Editing a nanobody against MecI

The target is the methicillin resistance regulatory protein MecI, from Eubacteriales.

Target sequence: MNKNFGLSYTEKEIMELLWQSGEPLSFREILDYANDTWKKNWKKQTLNTYLLNMQKAGLIGSERGKVYQVYFPLLTREEHIHNWTRKMVKETFGGSVYSLVAAFTGGERLSEEEAEKLRKLI

Starting nanobody, numbered sequentially along the chain: EVQLVESGGGLVQAGGSLRLSCAASGSTSDINVEGWYRQAPGKQRVVVASIASSGRIYYSNSVKGRFTISRDNAKNTVYLQMNSLKPEDTAVYYCWLVTYWNNAYWGQGTQVTVSS

Predicted complex (target, then binder):
Amino acid sequence: MNKNFGLSYTEKEIMELLWQSGEPLSFREILDYANDTWKKNWKKQTLNTYLLNMQKAGLIGSERGKVYQVYFPLLTREEHIHNWTRKMVKETFGGSVYSLVAAFTGGERLSEEEAEKLRKLI
Amino acid sequence: EVQLVESGGGLVQAGGSLRLSCAASGSTSDINVEGWYRQAPGKQRVVVASIASSGRIYYSNSVKGRFTISRDNAKNTVYLQMNSLKPEDTAVYYCWLVTYWNNAYWGQGTQVTVSS
């Protein structure tokens, strides 16, 4: 399951850019970064399609800045990963954190250090 | 399989207040983010306010300090309290909700008209 936390490969690239920027970015800023840094050679239509779909999926919002439309994540990276992890545990392990840990350990005991860290979360 | 029913729109004079409600029914577990968008005539639909599953709230700059989003989990309802309304707030307001499964659901929209 190479789902990038439920994101397509391209969606993950765009989301990571937005999460790292710490501020809303314009269409041009995203397009220039994709073409200059990722070497995508995208046309405007290509990026517009991704951004529209990502807005529909609730990954990003948009609003009018002073001059340009700007885009920003609706969830922090940490919130997105938290929600994806809960979904994965629900789907694969019936919502059981015990079952997740049991599958992770494969029948082996956790180290005492790791067991202590887990106890502190309770 | 989520249905969203909006209410509370209408005509109000500048400086007035409205409270929008969005009742969700159906499979509403595992909400990722929910909130309100608006679409003014001839413009793109843009986010007004959202509340993440963590409880973190976002407001667009145009409404900060005037609008308040809140959630009543017992009623499975999200509210948008709109105070100090301005003519530029005139739009169709859409309730909106996204689940962890990347399924987005939209209400039918409710018209808010702010007269001078």

Every structure and binding effect here is a computer prediction, and none has been measured.

Q: Evaluate S to L at position 29 of the binder: better, worse or equivalent?

A: Equivalent, as predicted, so the starting design remains the reference. In CDR1, S29 only grazes target K90, and L29 finds no lasting partner. A larger hydrophobic side chain seems to have nothing to gain here.

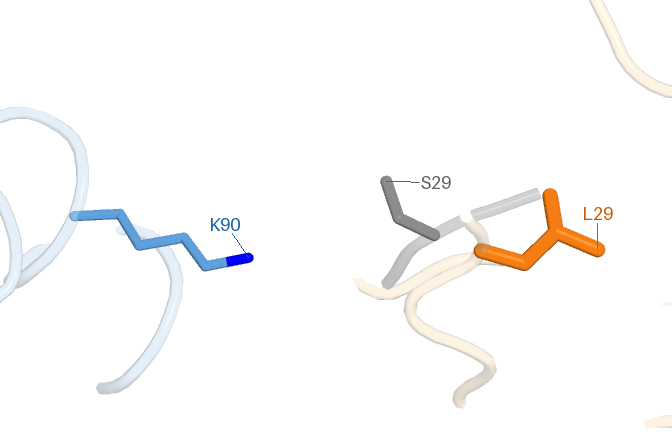
S to L at position 29 with target K90, showing the old side chain in gray, the new in orange and the target in blue. Dashes in these pictures mark polar contacts in a single prediction; the discussion ignores those that don't recur across predictions.

Q: Would you expect D to N at position 30 to help the binder engage MecI?

A: No, it is predicted to hinder engagement, and is dropped. D30 in CDR1 forms a salt bridge with target K90. Asparagine keeps the size but removes the charge, which suggests that the charge matters, although the variant cannot be placed reliably on the target.

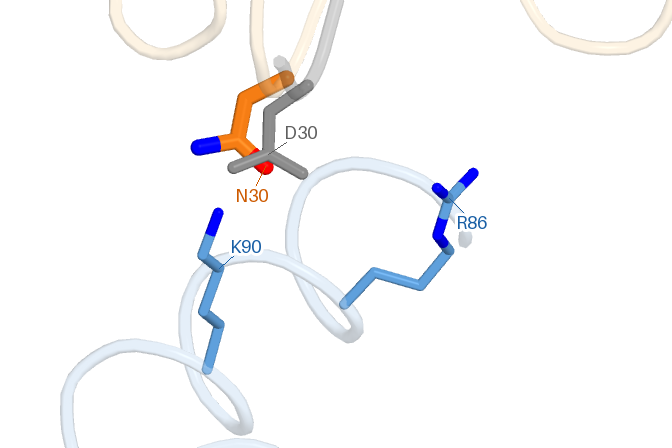
D to N at position 30, with target R86 and K90.

Q: Which way does W to I at position 101 shift affinity?

A: Upward; predicted affinity rises, and this variant becomes the reference. W101 in CDR3 rests against target K87 and E91, whereas I101 just brushes K87. Binder V98 also loosens from target A57, and binder Y100 loses its hydrogen bond to target N83. These losses do not explain the gain.

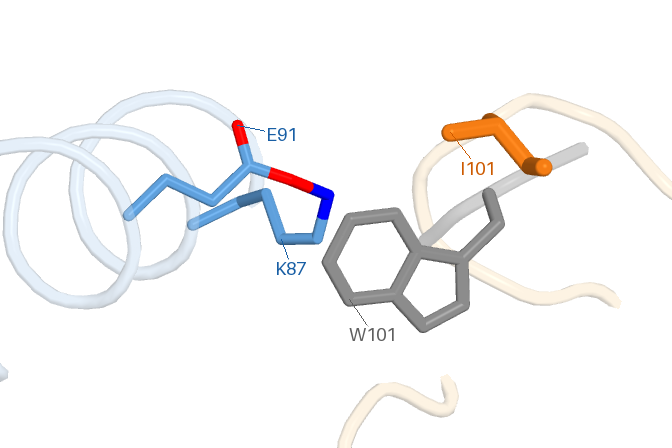
W to I at position 101, with target K87 and E91.

Q: Could you tell me whether I to D at position 31 tends to improve or spoil binding?

A: It spoils predicted binding badly, and the reference stands. I31 in CDR1 has no consistent contact with MecI, yet with D31 the binding mode becomes uncertain. Perhaps isoleucine supports the loop's shape in a way that a charged side chain cannot.

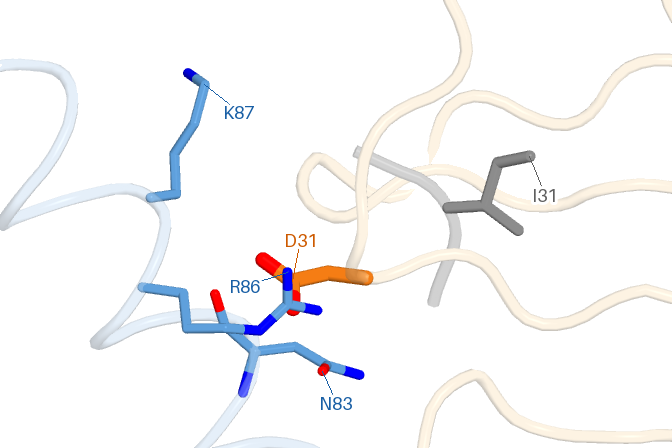
I to D at position 31, overlaid on the earlier design's pose, with target N83, R86 and K87.

Q: True or false: combining D to A at position 30, S to H at position 54 and V to L at position 98 weakens the binder.

A: True, it is predicted to be much weaker, and nothing is kept. Alanine cannot make D30's salt bridge to target K90, histidine replaces a small serine hydrogen-bonded to target E79, and leucine adds bulk beside target A57 and G58. No dependable complex emerges, and the blame cannot be divided.

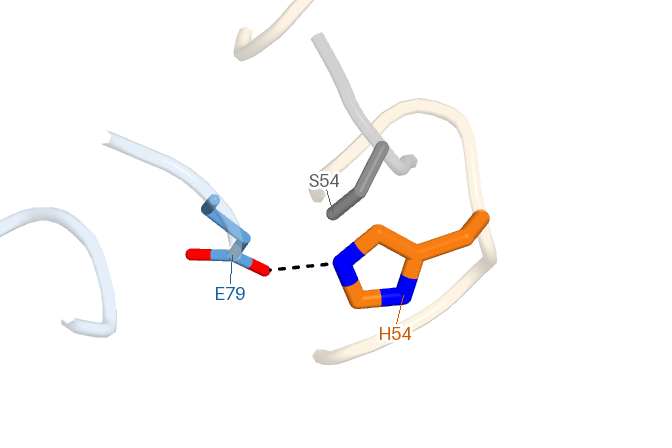
S to H at position 54, with target E79.

Q: Evaluate N to Y at position 32 with I to Q at position 101: better, worse or equivalent?

A: Far worse in the prediction, so both are discarded. N32 lies against target N83 and hydrogen-bonds to it, while I101 lightly meets target K87. The ring may crowd the first site, or glutamine may suit the second poorly, but the modelled complex is too uncertain to say.

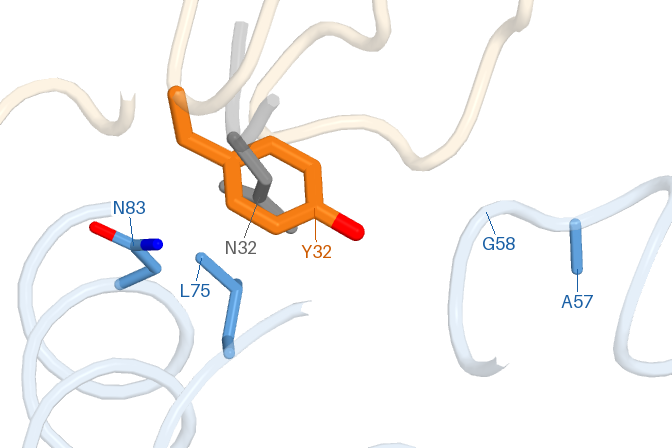
N to Y at position 32, with target A57, G58, L75 and N83.

Q: Would you expect S to E at position 29 with R to L at position 56 to help engagement?

A: No, the pair is predicted to hinder it severely, and is dropped. S29 has no stable partner, but R56 in CDR2 hydrogen-bonds to the backbone of target L74, leans on target T76 and forms a salt bridge with target E79. Leucine can supply neither polar interaction. That is a plausible cause, though the edit is not isolated and the variant's placement is unclear.

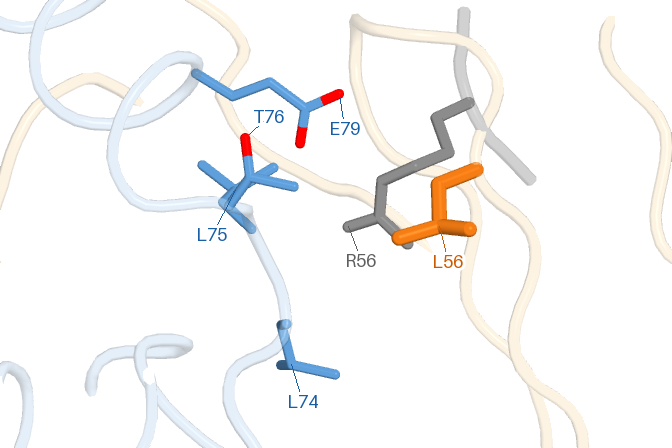
R to L at position 56, with target L74, L75, T76 and E79.

Q: Predict how affinity shifts with V to E at position 33 and A to L at position 104.

A: Steeply downward, as computed, and the reference holds. V33 sits against target L75, a hydrophobic neighbour likely to suit glutamate poorly. A104 skims target K56, where leucine would need more room. With no trustworthy bound structure, either edit could be responsible.

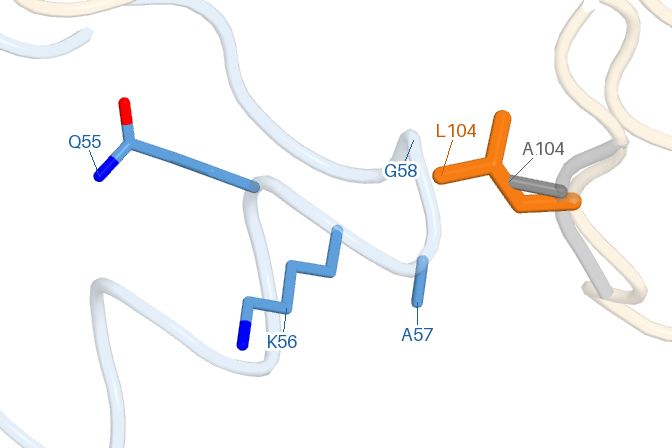
A to L at position 104, overlaid on the earlier design's pose, with target Q55, K56, A57 and G58.

Q: Does A to V at position 52 with N to L at position 102 tend to improve or spoil binding?

A: It seems to do neither in the prediction, and the pair is not adopted. Faint contacts become firmer, with V52 against target L75 and L102 against target L59. Binder V98 and I101 settle onto target A57 and K87, while binder R56 leaves target T76. Extra packing does not guarantee a gain.

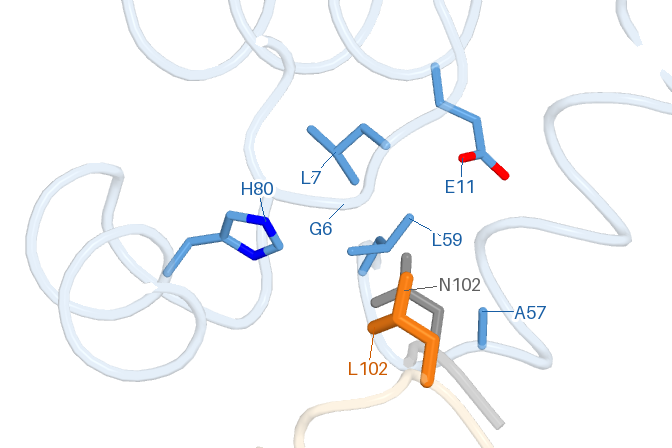
N to L at position 102, with target G6, L7, A57 and L59.

Q: True or false: Y to F at position 58 with Y to E at position 100 weakens the binder.

A: False, it is predicted to bind more strongly, and becomes the reference. F58 keeps the ring contact with target F72 but gives up the hydrogen bond to target E63. E100 lies along target K87 as tyrosine did and adds a salt bridge to it, which may outweigh the nearby negative charge of target E91. Binder V47 also gains contact with target L74, and binder N32 loses its hydrogen bond to target N83. Neither edit can take sole credit.

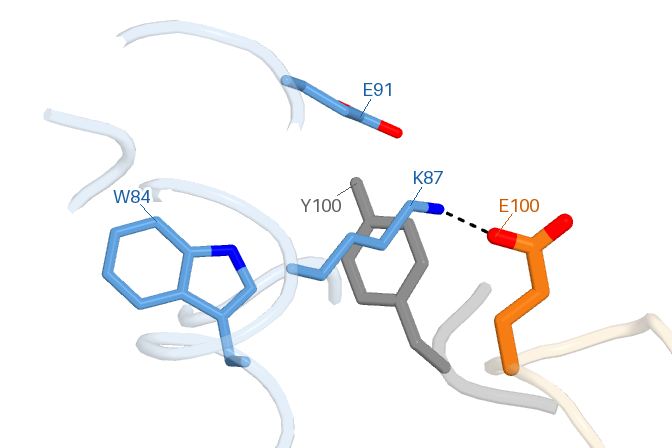
Y to E at position 100, with target W84, K87 and E91.

Q: Evaluate N to S at position 32 with R to F at position 56: better, worse or equivalent?

A: Much worse, as modelled, with no convincing bound arrangement, so neither is kept. Serine shortens a side chain that rests on target N83. Phenylalanine cannot reproduce R56's bonds to target E79 and the L74 backbone. Losing this arginine again accompanies a large drop, though again alongside another edit.

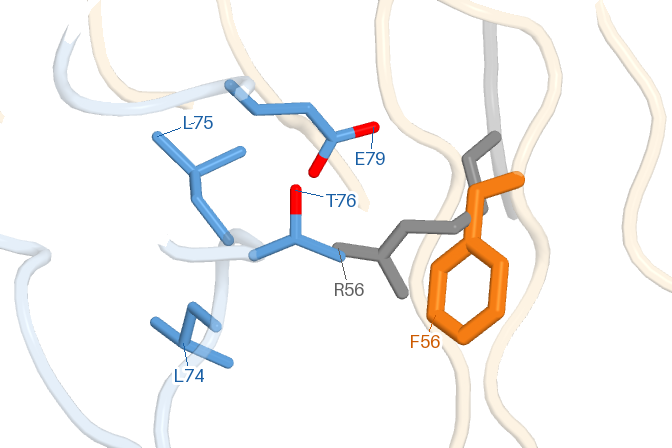
R to F at position 56, with target L74, L75, T76 and E79.

Q: Would you expect S to R at position 53 with F to Y at position 58 to help engagement?

A: No, predicted engagement seems unaffected, and the reference stays. R53 keeps serine's hydrogen bond to target N83 and presses against target R86, bringing positive charges together. Y58 regains its hydrogen bond to target E63. Among other shifts, binder V47 trades contact with target L74 for a backbone hydrogen bond with target S62. Gains and costs may cancel.

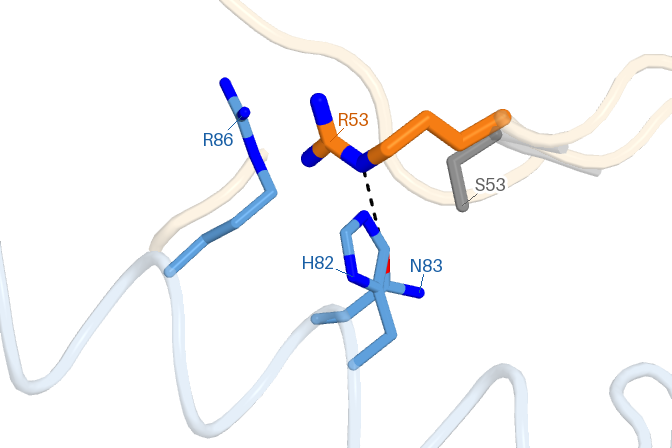
S to R at position 53, with target H82, N83 and R86.

Q: Which way does affinity move with N to Y at position 32, E to Y at position 100 and I to W at position 101?

A: Downward; predicted affinity drops, and the variant is set aside. Y32 still meets target N83, but Y100 touches target K87 without the salt bridge. W101 also lies on K87, whereas I101 in the current reference nestles against target G6 and H80. Both reversions undo parts of earlier gains, which probably contributes.

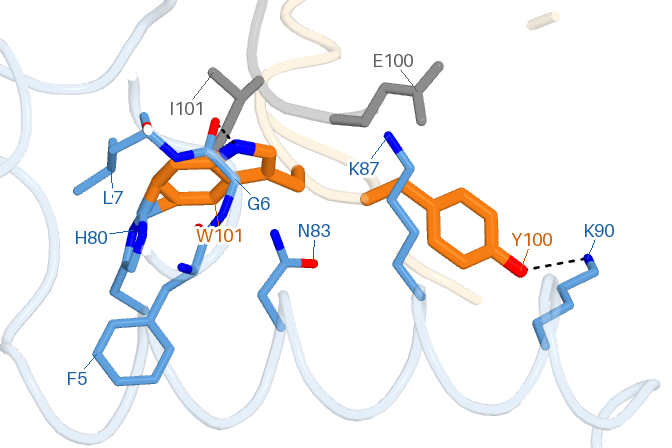
I to W at position 101 and E to Y at position 100, with target G6, H80, K87 and K90.

Q: Could you say whether S to K at position 53 tends to improve or spoil binding?

A: It greatly spoils predicted binding, so serine stays. K53 preserves the hydrogen bond to target N83 but brings a positive charge near target R86, and binder V47 slips off target L74. Repulsion is a reasonable suspect. The arginine variant faces it too, but may be compensated by its packing against R86 or its accompanying edit.

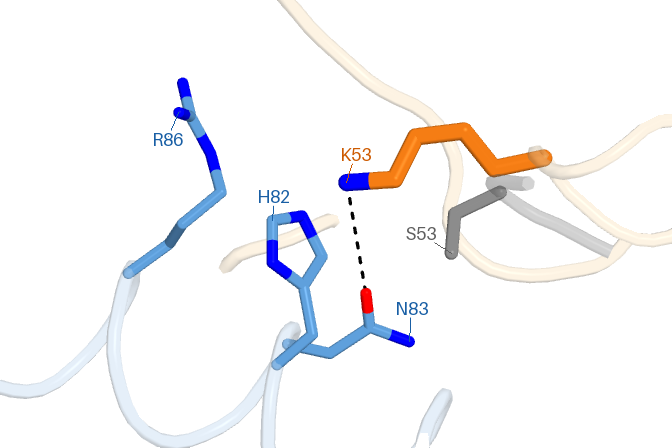
S to K at position 53, with target H82, N83 and R86.

Q: True or false: V to I at position 33 with E to D at position 100 weakens the binder.

A: False, modelled binding strengthens, and this is the new reference. V33 by now only skims target G58 and L75, while the longer I33 fits against target L74 and L75. D100 stays against target K87, losing the salt bridge but also the close approach to target E91. Better hydrophobic filling, less repulsion or both could account for the gain.

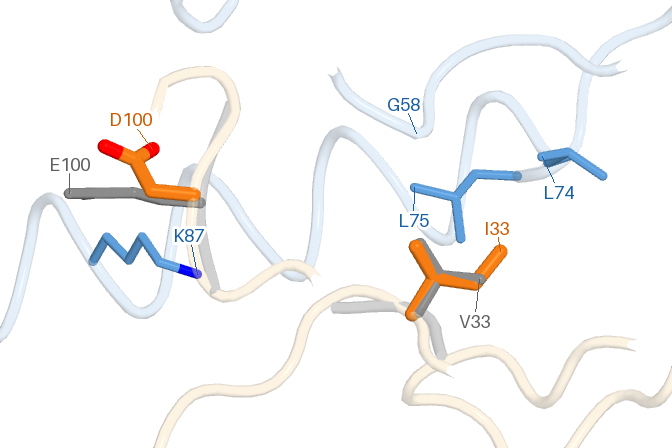
V to I at position 33 and E to D at position 100, with target G58, L74, L75 and K87.

Q: Evaluate I to G at position 101, N to L at position 102 and A to D at position 104 together: better, worse or equivalent?

A: Better, as predicted, and all three enter the reference. G101 gives up isoleucine's packing against target G6, L7 and H80 and only grazes K87. L102 brushes target G6, L7, A57 and L59, where N102 had no lasting contact. D104 sits more firmly against target K56, whose charge it complements. Binder D100 gains a salt bridge with target K90, and binder I33 reaches target G58. CDR3 may be settling differently, but the individual contributions are unknown.

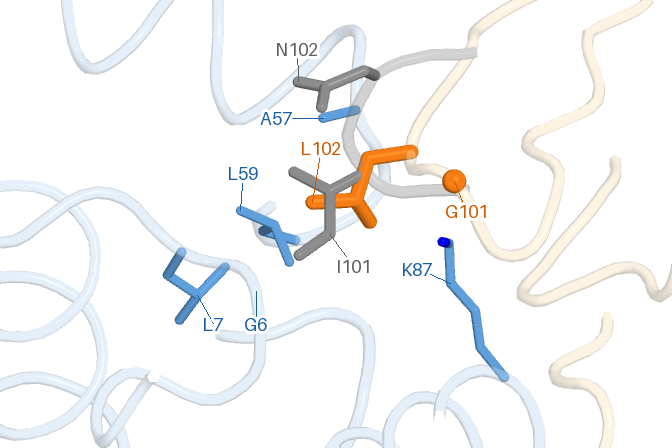
I to G at position 101 and N to L at position 102, with the old binder overlaid on the new pose beside target G6, L7, A57, L59 and K87.

Q: Would you expect I to L at position 33 with W to F at position 96 to help engagement?

A: No, the pair is predicted to hinder it greatly, and is rejected. L33 keeps target G58 and L74 but loses L75. W96 lies over target G58 and hydrogen-bonds to the backbone of target K56, whereas F96, smaller and lacking the ring NH, holds no stable contact. Binder W106 also comes away from K56. Both edits appear to loosen the same patch.

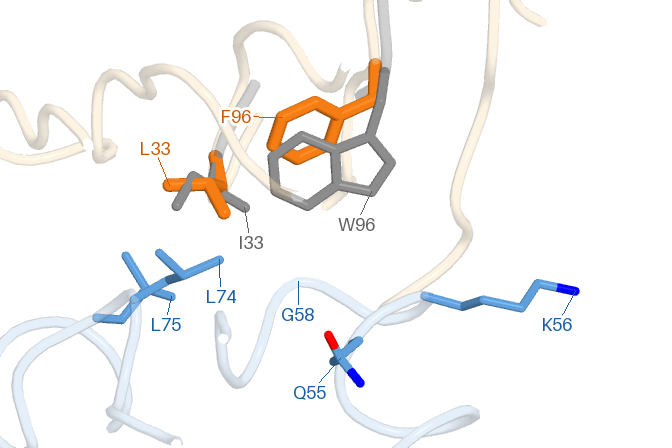
I to L at position 33 and W to F at position 96, with target K56, G58, L74 and L75.

The best design overall is the standing reference, which carries I33, F58, D100, G101, L102 and D104. It is predicted to bind far better than the start, with a confidently modelled interface.

Final sequence: EVQLVESGGGLVQAGGSLRLSCAASGSTSDINIEGWYRQAPGKQRVVVASIASSGRIFYSNSVKGRFTISRDNAKNTVYLQMNSLKPEDTAVYYCWLVTDGLNDYWGQGTQVTVSS

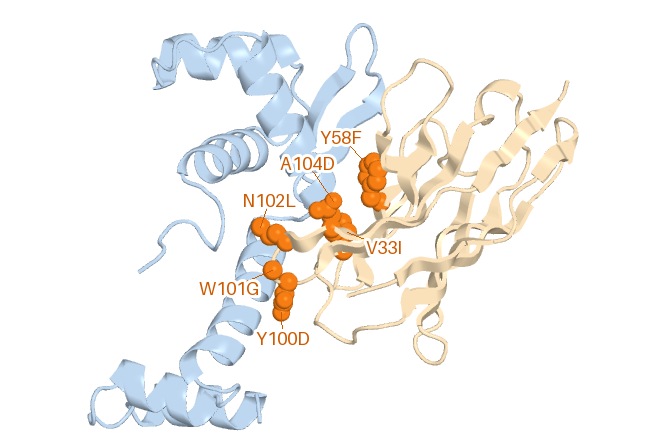
The whole final complex, with the target pale blue, the binder pale orange and the side chains that differ from the start as orange spheres.

What does MecI want from a binder? The predictions favor acidic side chains facing its basic ones: binder D30 with target R86 and K90, binder D100 with target K87 and K90, and binder D104 beside target K56. At target E79 the preference reverses, with binder R56 supplying positive charge and S54 a hydrogen bond. Small polar residues, binder N32 and S53, meet target N83.

They also favor a close hydrophobic fit: binder I33 against target G58, L74 and L75, an aromatic ring at binder position 58 against target F72, and binder W96 over target G58 with its hydrogen bond to the K56 backbone. Binder position 101 needs no large ring.

On the binder, the predictions argue against neutralizing D30, making I31 acidic or putting lysine at position 53. Replacing R56, charging position 33 and shrinking W96 also look best avoided, though that evidence comes only from combined edits.